Client: The target is a secoisolariciresinol dehydrogenase-like protein from Pentapetalae.

Target sequence: MAATAQVLTSITRRLEGKVALITGAASGIEECTAKLFSQNGAKVVIADVQDELGLSVVEAIGPINSTYVHYDVTNEDDVKNAVDKTISI

Starting minibinder: QEPNFILIRNKDGSLSNFAIEAELRGRRGILVFDARTGRVVSAARADEAPELLRQYPMSEYVRRFLRIARRALSR

Backbone model:
Amino acid sequence: MAATAQVLTSITRRLEGKVALITGAASGIEECTAKLFSQNGAKVVIADVQDELGLSVVEAIGPINSTYVHYDVTNEDDVKNAVDKTISI
Amino acid sequence: QEPNFILIRNKDGSLSNFAIEAELRGRRGILVFDARTGRVVSAARADEAPELLRQYPMSEYVRRFLRIARRALSR
């Protein structure tokens, strides 16, 4: 609907076999992005500070194709952990 | 305020794309980068991409995220 959604749609076309880290994905547009990516074949890493909401997103997508990681952008260890998780899956 | 990131890994473990989503002048925009070259390959509001690049590469959070992602690739 917005130009941002159009850009994301262009990169989501063939995500089968890919893993996507999406920060801020416990809510808002980023949550919708995570759901869209999983619908297009990606496994998704939900990275947020809002643990309860983030786990609800994992439940909605399904735990085979998603996982949650606590992530605060200001915490370098959280950033490292989120990136490493994405690469290891 | 703070940027959000999308990082996409290929099945073989290599990075495919990296995206930064952030607010610029009251509107949210997105820049999509080739993770290997760091070049912009797509943008919402393409006519404003140079402005977005000037603001987001200067952010400590953006630079740190990119450094961490590149280091993970080089292993």
């Amino acid at each position: 609907m917005a130009a941002t959604a159009q850009v994301l749609t262009s990169i989501t076309r063939r995500l089968e076999g890919k893993v996507a880290l999406i920060t801020g994905a416990a809510s808002g547009i980023e949550e919708c992005t995570a759901k869209l990516f999983s619908q297009n074949g990606a496994k998704v890493v939900i990275a947020d500070v809002q643990d309860e909401l983030g786990l609800s997103v994992v439940e909605a997508i399904g735990p085979i194709n998603s996982t949650y990681v606590h992530y605060d952008v200001t915490n370098e260890d959280d950033v490292k952990n989120a990136v490493d998780k994405t690469i290891s899956i | 305020q703070e940027p959000n990131f999308i990082l996409i890994r290929n099945k073989d473990g290599s990075l495919s794309n990296f995206a930064i989503e952030a607010e610029l002048r009251g509107r949210r925009g997105i820049l999509v980068f080739d993770a290997r070259t760091g070049r912009v390959v797509s943008a919402a509001r393409a006519d404003e991409a140079p402005e977005l690049l000037r603001q987001y590469p200067m952010s400590e959070y953006v630079r740190r995220f990119l450094r961490i992602a590149r280091r993970a690739l080089s292993r």

Consultant: The structures and outcomes here are a model's predictions, plausible but not verified by measurement.

Client: Does changing the binder's Arg9 to Ile leave affinity intact?

Consultant: No, predicted affinity drops. Ile keeps the first strand's backbone pairing with target Val19 and still touches Thr86. It gives up Arg's packing on target Val19 and Ile87 and, lacking a polar tip, the hydrogen bonds to the backbone of Ile87 and Ile89. The starting design remains the reference.

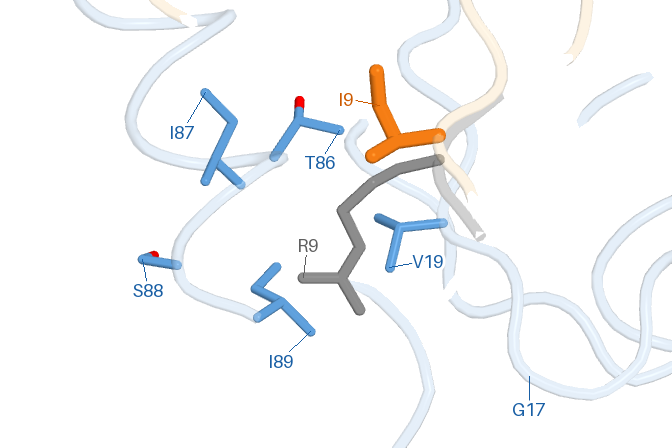
Arg9 to Ile near target Val19, Thr86, Ile87 and Ile89, with the old side chain gray, the new one orange and the target blue. Throughout, dashed lines are the polar contacts of just the one model drawn; only those that persist from model to model count as bonds in the text.

Client: Evaluate Ile6 to Ser with Arg9 to Asp: better, worse or equivalent?

Consultant: Far worse in the prediction, with no reliable bound arrangement. Ser is probably too small and polar to replace Ile6 against target Ile22 and Phe37, and Asp cannot donate Arg's hydrogen bonds. Either change could be responsible.

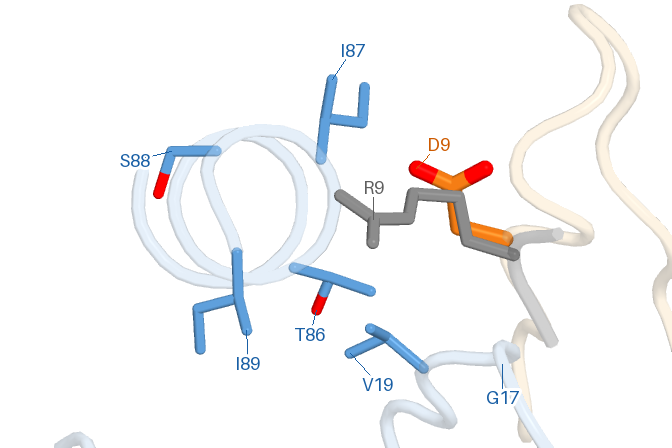
Arg9 to Asp near target Val19, Thr86, Ile87 and Ile89.

Client: Does Gln1 to Gly weaken the interaction?

Consultant: No, the modelled interaction is essentially unaffected. Neither residue makes lasting contact with the target from this end of the chain. The reference keeps Gln1.

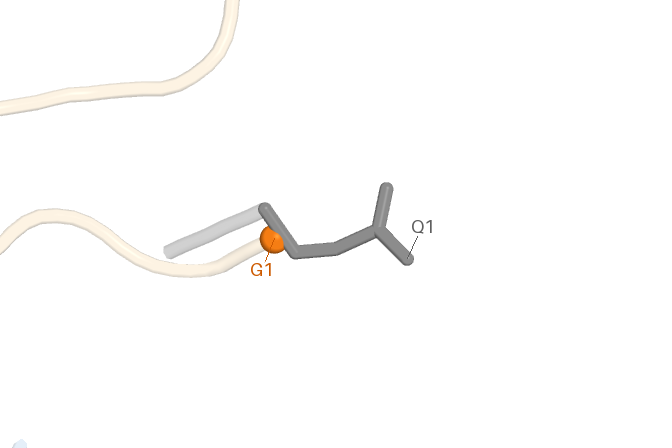
Gln1 to Gly, with no target residue close enough to draw.

Client: How does the Arg67 to Glu variant bind compared with the reference?

Consultant: It is expected to bind about as well. Arg67, on the binder's second helix, only grazes target Glu76, and Glu makes no stable contact, which may explain why reversing the charge matters so little. The change is not kept.

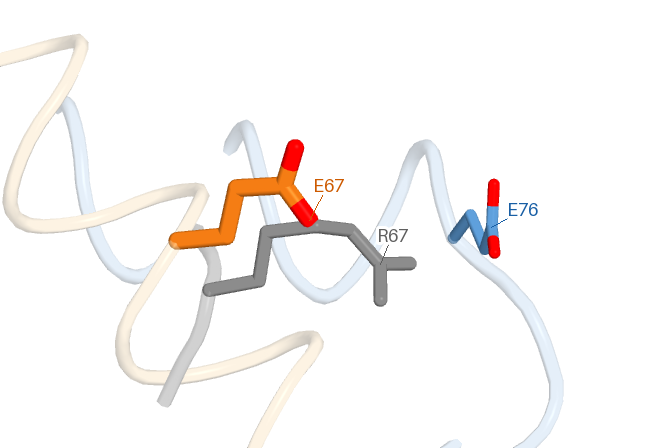
Arg67 to Glu beside target Glu76.

Client: Is binding preserved with Leu7 to Val and Ser42 to Pro?

Consultant: No, predicted binding is greatly reduced, and no convincing pose emerges. In the reference, Leu7 pairs its backbone with target Leu21, while Ser42 brushes target Val7 and Ser10. Pro lacks a backbone NH and could disrupt the binder's fourth strand, but its effect cannot be separated from Val's.

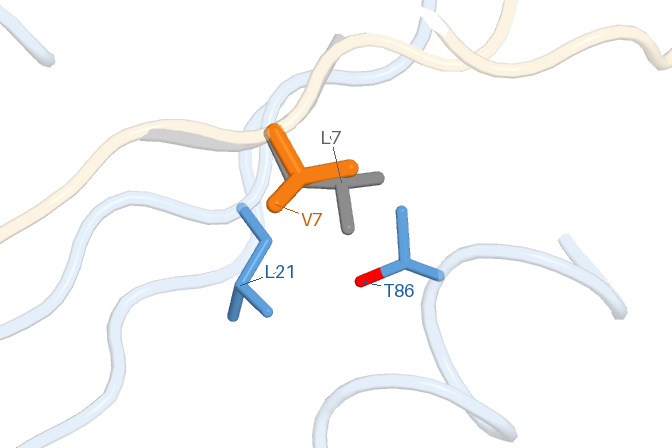
Leu7 to Val near target Leu21 and Thr86.

Client: Do Glu21 to Ala and Ala69 to Ser leave affinity intact?

Consultant: No, computed affinity drops sharply. Ala21 removes a negative charge near target Glu30, which looks helpful on paper. Ser69, like Ala, scarcely reaches target Val83, and binder Phe65 loses its contact there. A hydroxyl may suit that hydrophobic spot poorly, but the contacts hardly explain so large a loss.

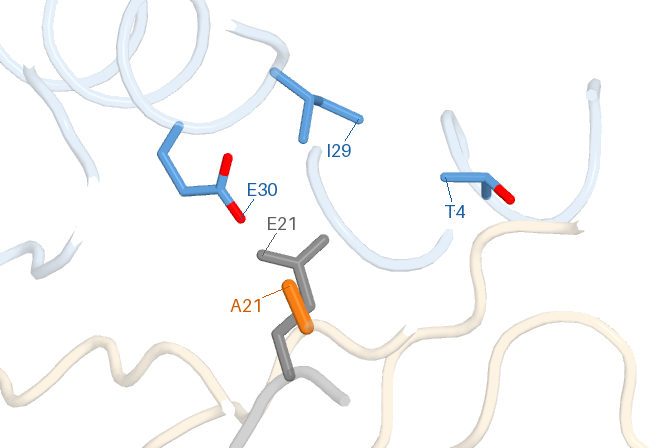
Glu21 to Ala near target Thr4, Ile29 and Glu30.

Client: Is Arg9 to Phe better, worse or equivalent?

Consultant: Worse, by prediction. The ring packs against target Thr86 and Ile87, and the backbone pairing with Val19 survives, but the side-chain hydrogen bonds vanish. Since Ile also falls short, hydrophobic bulk seems a poor substitute for Arg's reach and polar tip.

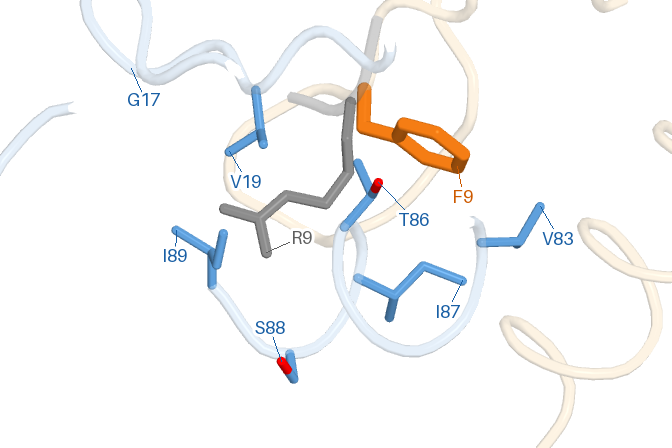
Arg9 to Phe near target Val19, Val83, Thr86, Ile87 and Ile89.

Client: Do Glu2 to Pro and Ala44 to Ser weaken the interaction?

Consultant: No, the predicted interaction tightens, and this variant becomes the reference. Pro2 rests on target Val73 and Ser44 on target Ala3, as their predecessors do. Binder Ile6 gains target Leu8, while binder Arg28 loses its salt bridge to Glu30. Pro may stiffen the opening loop and suit a hydrophobic neighbor, though neither change can be credited alone.

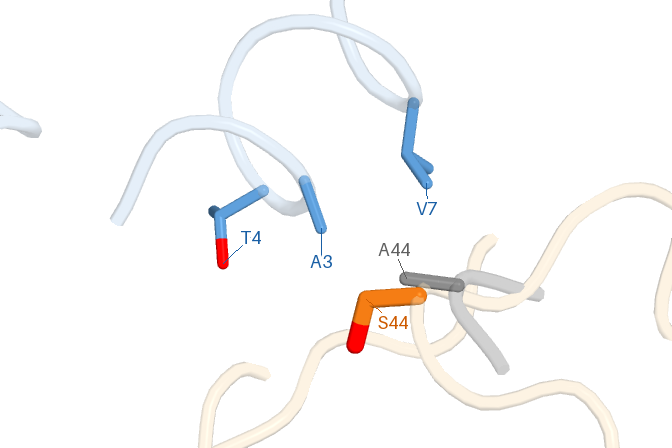
Ala44 to Ser near target Ala3, Thr4 and Val7.

Client: How does Leu7 to Met with Ser42 to Thr compare with the reference?

Consultant: It is predicted to bind much more weakly. Met7 keeps the backbone pairing and adds packing on target Leu21, Val83 and Thr86. Thr42 meets target Ile11, while binder Ser16 loses its hydrogen bond to target Lys18. The added contacts do not explain the drop, though they might reflect crowding.

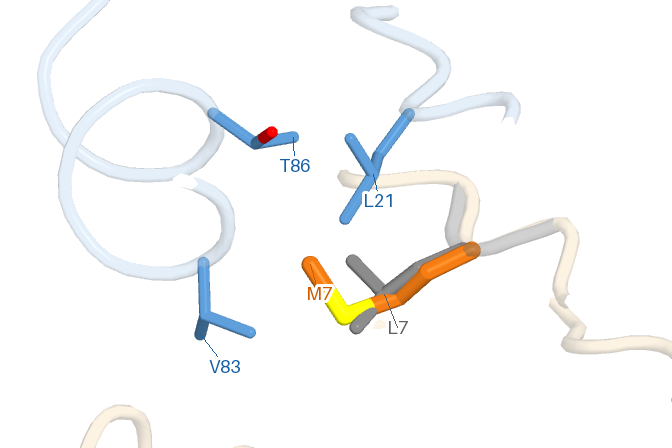
Leu7 to Met near target Leu21, Val83 and Thr86.

Client: Is binding preserved with Leu7 to Met and Ser44 to Thr?

Consultant: No, it is reduced in the model. Met7 packs on target Leu21 and Thr86, and Thr44 extends beyond target Ala3 to Thr4 and Val7. Binder Arg9, however, loses its hydrogen bond to target Ile89. Met is common to both variants and so a suspect, but it is never tried alone.

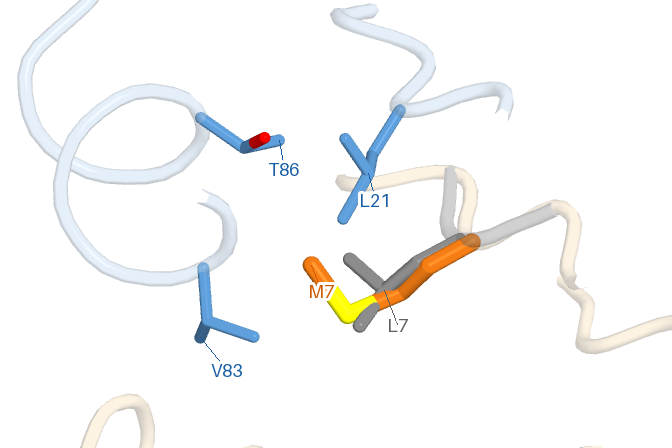
Leu7 to Met near target Leu21, Val83 and Thr86.

Client: Does Ser74 to Ala in the binder leave affinity intact?

Consultant: Yes, predicted affinity is intact. Neither side chain engages the target from this end of the second helix. Binder Ala69 settles against target Val83 without evident benefit, and the reference keeps Ser74.

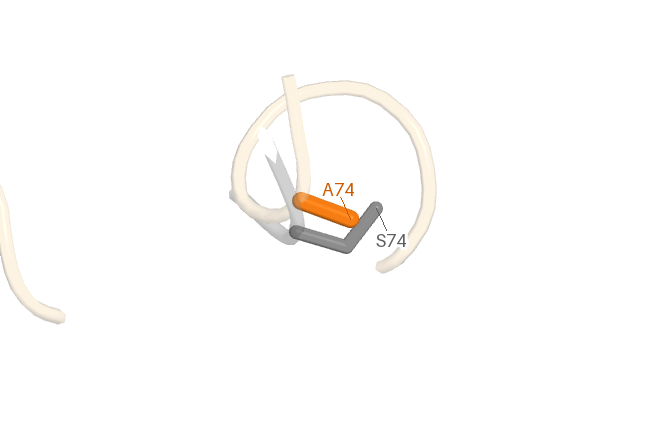
Ser74 to Ala, with no target residue in drawing range.

Client: Evaluate Arg9 to Glu with Arg64 to Thr.

Consultant: A far worse binder by prediction, with no dependable pose. Glu cannot replace Arg9's hydrogen bonds to the backbone of target Thr86, Ile87 and Ile89. Thr gives up Arg64's salt bridge with target Glu76 and probably cannot reach the Val73 backbone as Arg does. Both losses could contribute.

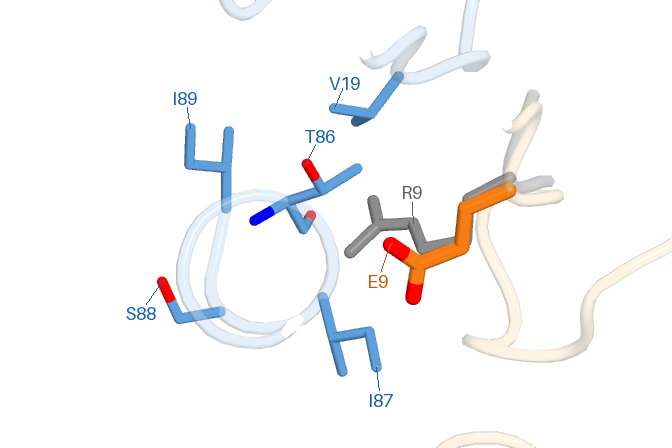
Arg9 to Glu near target Val19, Thr86, Ile87 and Ile89.

Client: Does Pro50 to Ala weaken the interaction?

Consultant: No, the computed interaction tightens, giving a new reference. Position 50, in the binder's first helix, has no sustained target contact either way, so the effect is presumably indirect, perhaps through a more regular helix. Binder Arg28 regains target Glu30 and meets Ile29, and binder Ala69 packs on target Val83. Some packing on target Thr4, Leu8 and Thr86 is lost.

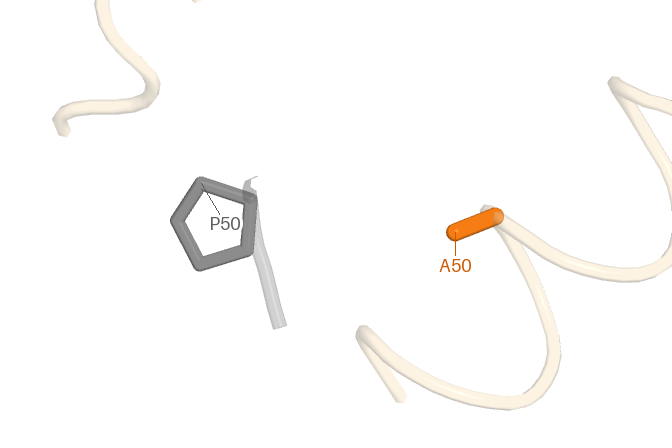
Pro50 to Ala, with the old binder laid onto the new pose and no target residue close enough to draw.

Client: How does the variant with Lys11 to Pro and Glu21 to Gly bind?

Consultant: Much more weakly than the reference, the model predicts. Pro11 packs on target Gly17, which Lys only skims, and Gly21 has no stable target contact. Binder Arg64 loses its salt bridge to target Glu76. Gly may loosen the second strand. Both variants removing Glu21 fare badly despite relieving a possible repulsion, although each carries another change.

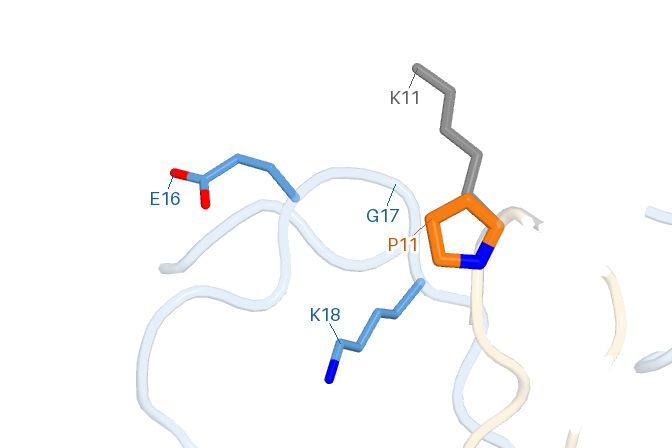
Lys11 to Pro near target Glu16, Gly17 and Lys18.

Client: Is binding preserved with Ala69 to Val and Arg71 to Asp?

Consultant: Preserved and improved in the prediction, so both changes enter the reference. Val69 offers target Val83 a larger hydrophobic side chain than Ala does, and binder Ile68 now packs there too. Position 71 stays clear of the target as Arg or Asp. Better packing is a plausible cause, but Asp could contribute indirectly.

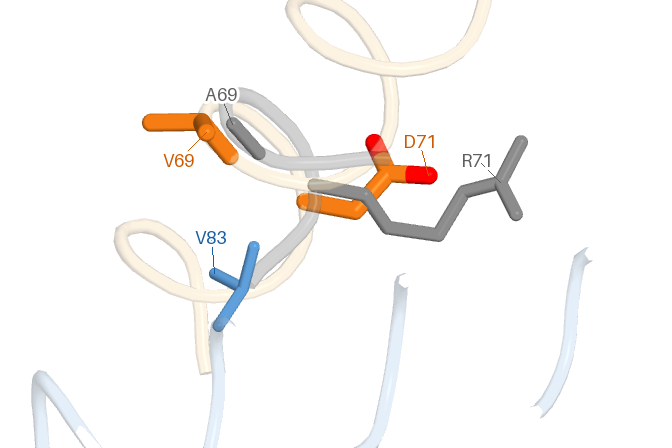
Ala69 to Val and Arg71 to Asp, with target Val83.

Client: Do Gln55 to Glu and Tyr61 to His leave affinity intact?

Consultant: No, modelled affinity drops. Loop position 55 makes no lasting target contact in either form, and His61 sits on target Val73 and Thr74 as Tyr does. The losses appear elsewhere: binder Ile8 and Asn17 leave target Ile11, and binder Arg28's salt bridge to Glu30 breaks.

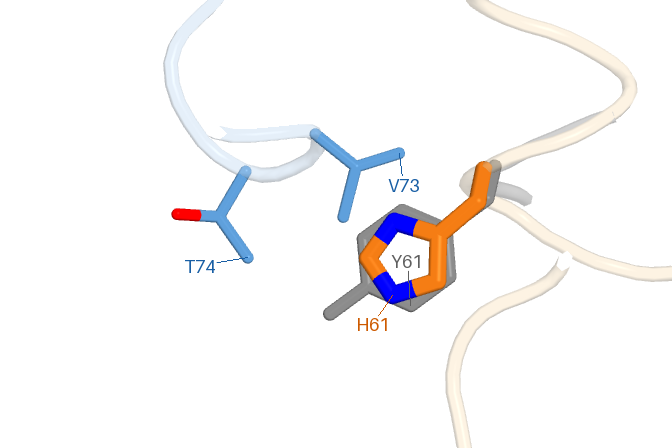
Tyr61 to His beside target Val73 and Thr74.

Client: Evaluate Tyr61 to His alone.

Consultant: A worse binder, as computed. His still touches target Val73 and Thr74, yet the same Ile11 contacts and Glu30 salt bridge disappear, so this change suffices for those losses. The smaller, more polar ring may seat the second helix differently and shift the binder.

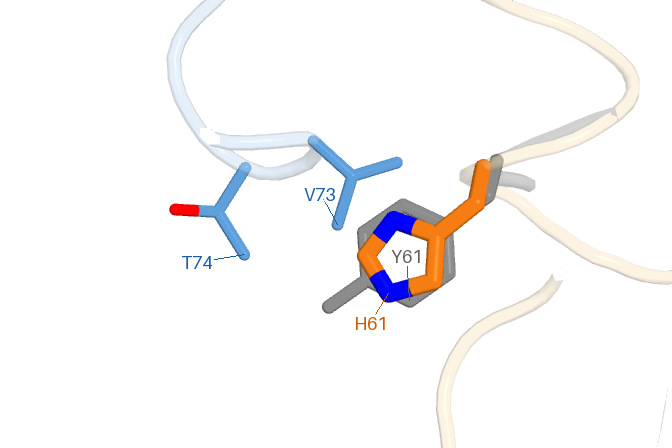
Tyr61 to His beside target Val73 and Thr74.

Client: Does Lys11 to Pro with Tyr61 to His weaken the interaction?

Consultant: Yes, it weakens the predicted interaction. Pro11 still packs on target Gly17 but cannot donate a backbone hydrogen bond, and the one Lys11 makes there in the current reference is gone. The losses seen with His61 alone recur, so Pro's own cost is unclear.

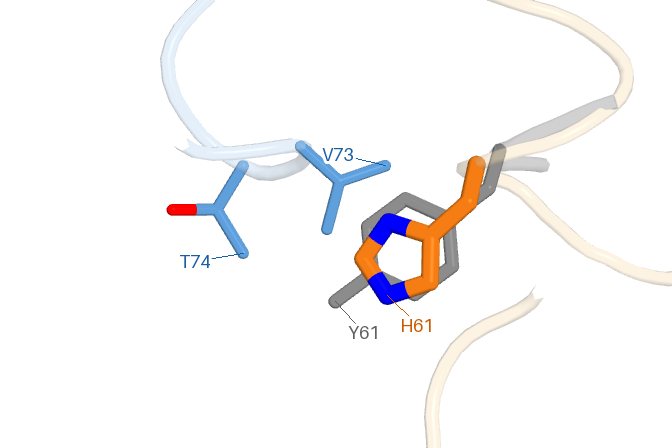
Tyr61 to His beside target Val73 and Thr74.

Client: How does Tyr61 to His with Arg63 to Glu compare with the reference?

Consultant: It is expected to bind far more weakly. His61 keeps target Val73 but loses Thr74, and packing on target Leu8 and Ile11 is lost. Position 63 does not engage the target before or after. Since the drop exceeds that of His alone, the charge reversal probably adds an indirect penalty, perhaps within the helix.

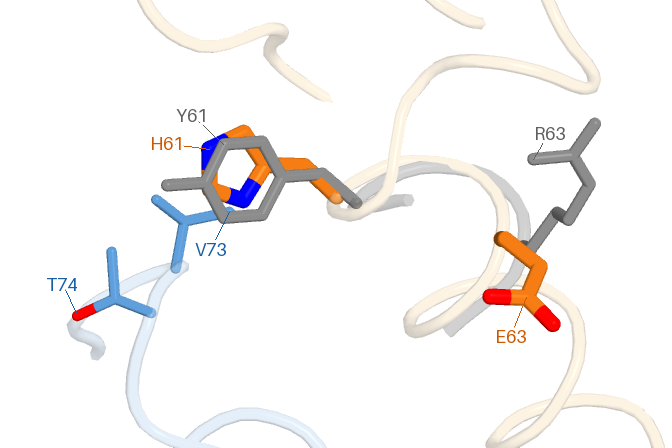
Tyr61 to His and Arg63 to Glu, with target Val73 and Thr74.

Client: Which design is best overall?

Consultant: The one carrying Glu2 to Pro, Ala44 to Ser, Pro50 to Ala, Ala69 to Val and Arg71 to Asp. It is predicted to bind far better than the start, with a confidently modelled interface.

Its sequence is: QPPNFILIRNKDGSLSNFAIEAELRGRRGILVFDARTGRVVSASRADEAAELLRQYPMSEYVRRFLRIVRDALSR

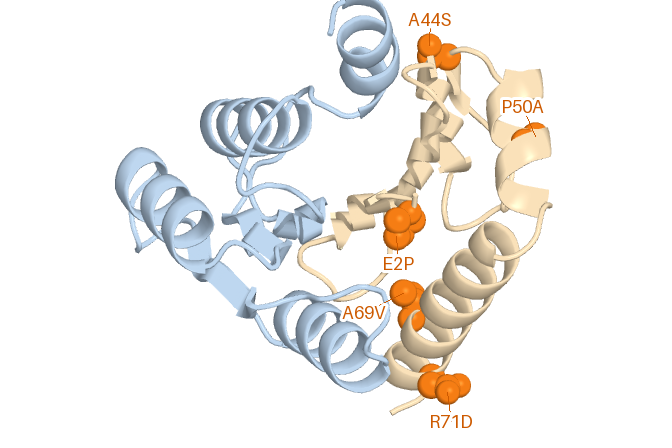
The whole final complex, with the target pale blue, the binder pale orange and the side chains that differ from the start as orange spheres.

Client: What does this target want from a binder?

Consultant: The predictions favor a strand whose backbone, at binder positions 5, 7 and 9, pairs with target Thr23, Leu21 and Val19. Hydrophobic Ile6 and Ile8 cover target Leu8, Ile11, Ile22 and Phe37, with Leu7 against Leu21. Position 9 favors Arg, long enough to donate hydrogen bonds to the target backbone around Ile87.

On the second helix, they favor Tyr over His at 61, against target Val73 and Thr74, and hydrophobic Phe65, Ile68 and Val69 around target Val83. Positive side chains at the edges, binder Arg28, Arg67 and Arg75, meet target Glu30, Glu76 and Asp84, though Arg67 appears dispensable in the starting design. Away from the interface, Ala is favored over Pro at 50.

The predictions argue against hydrophobic replacements for Arg9 and against reversing the charge of Arg63, at least alongside His61. With less certainty, because these changes come in pairs, they also disfavor acids at 9, replacing Ile6, Leu7, Glu21 or Arg64, and Pro at 42. Extra contacts alone do not reliably improve predicted binding.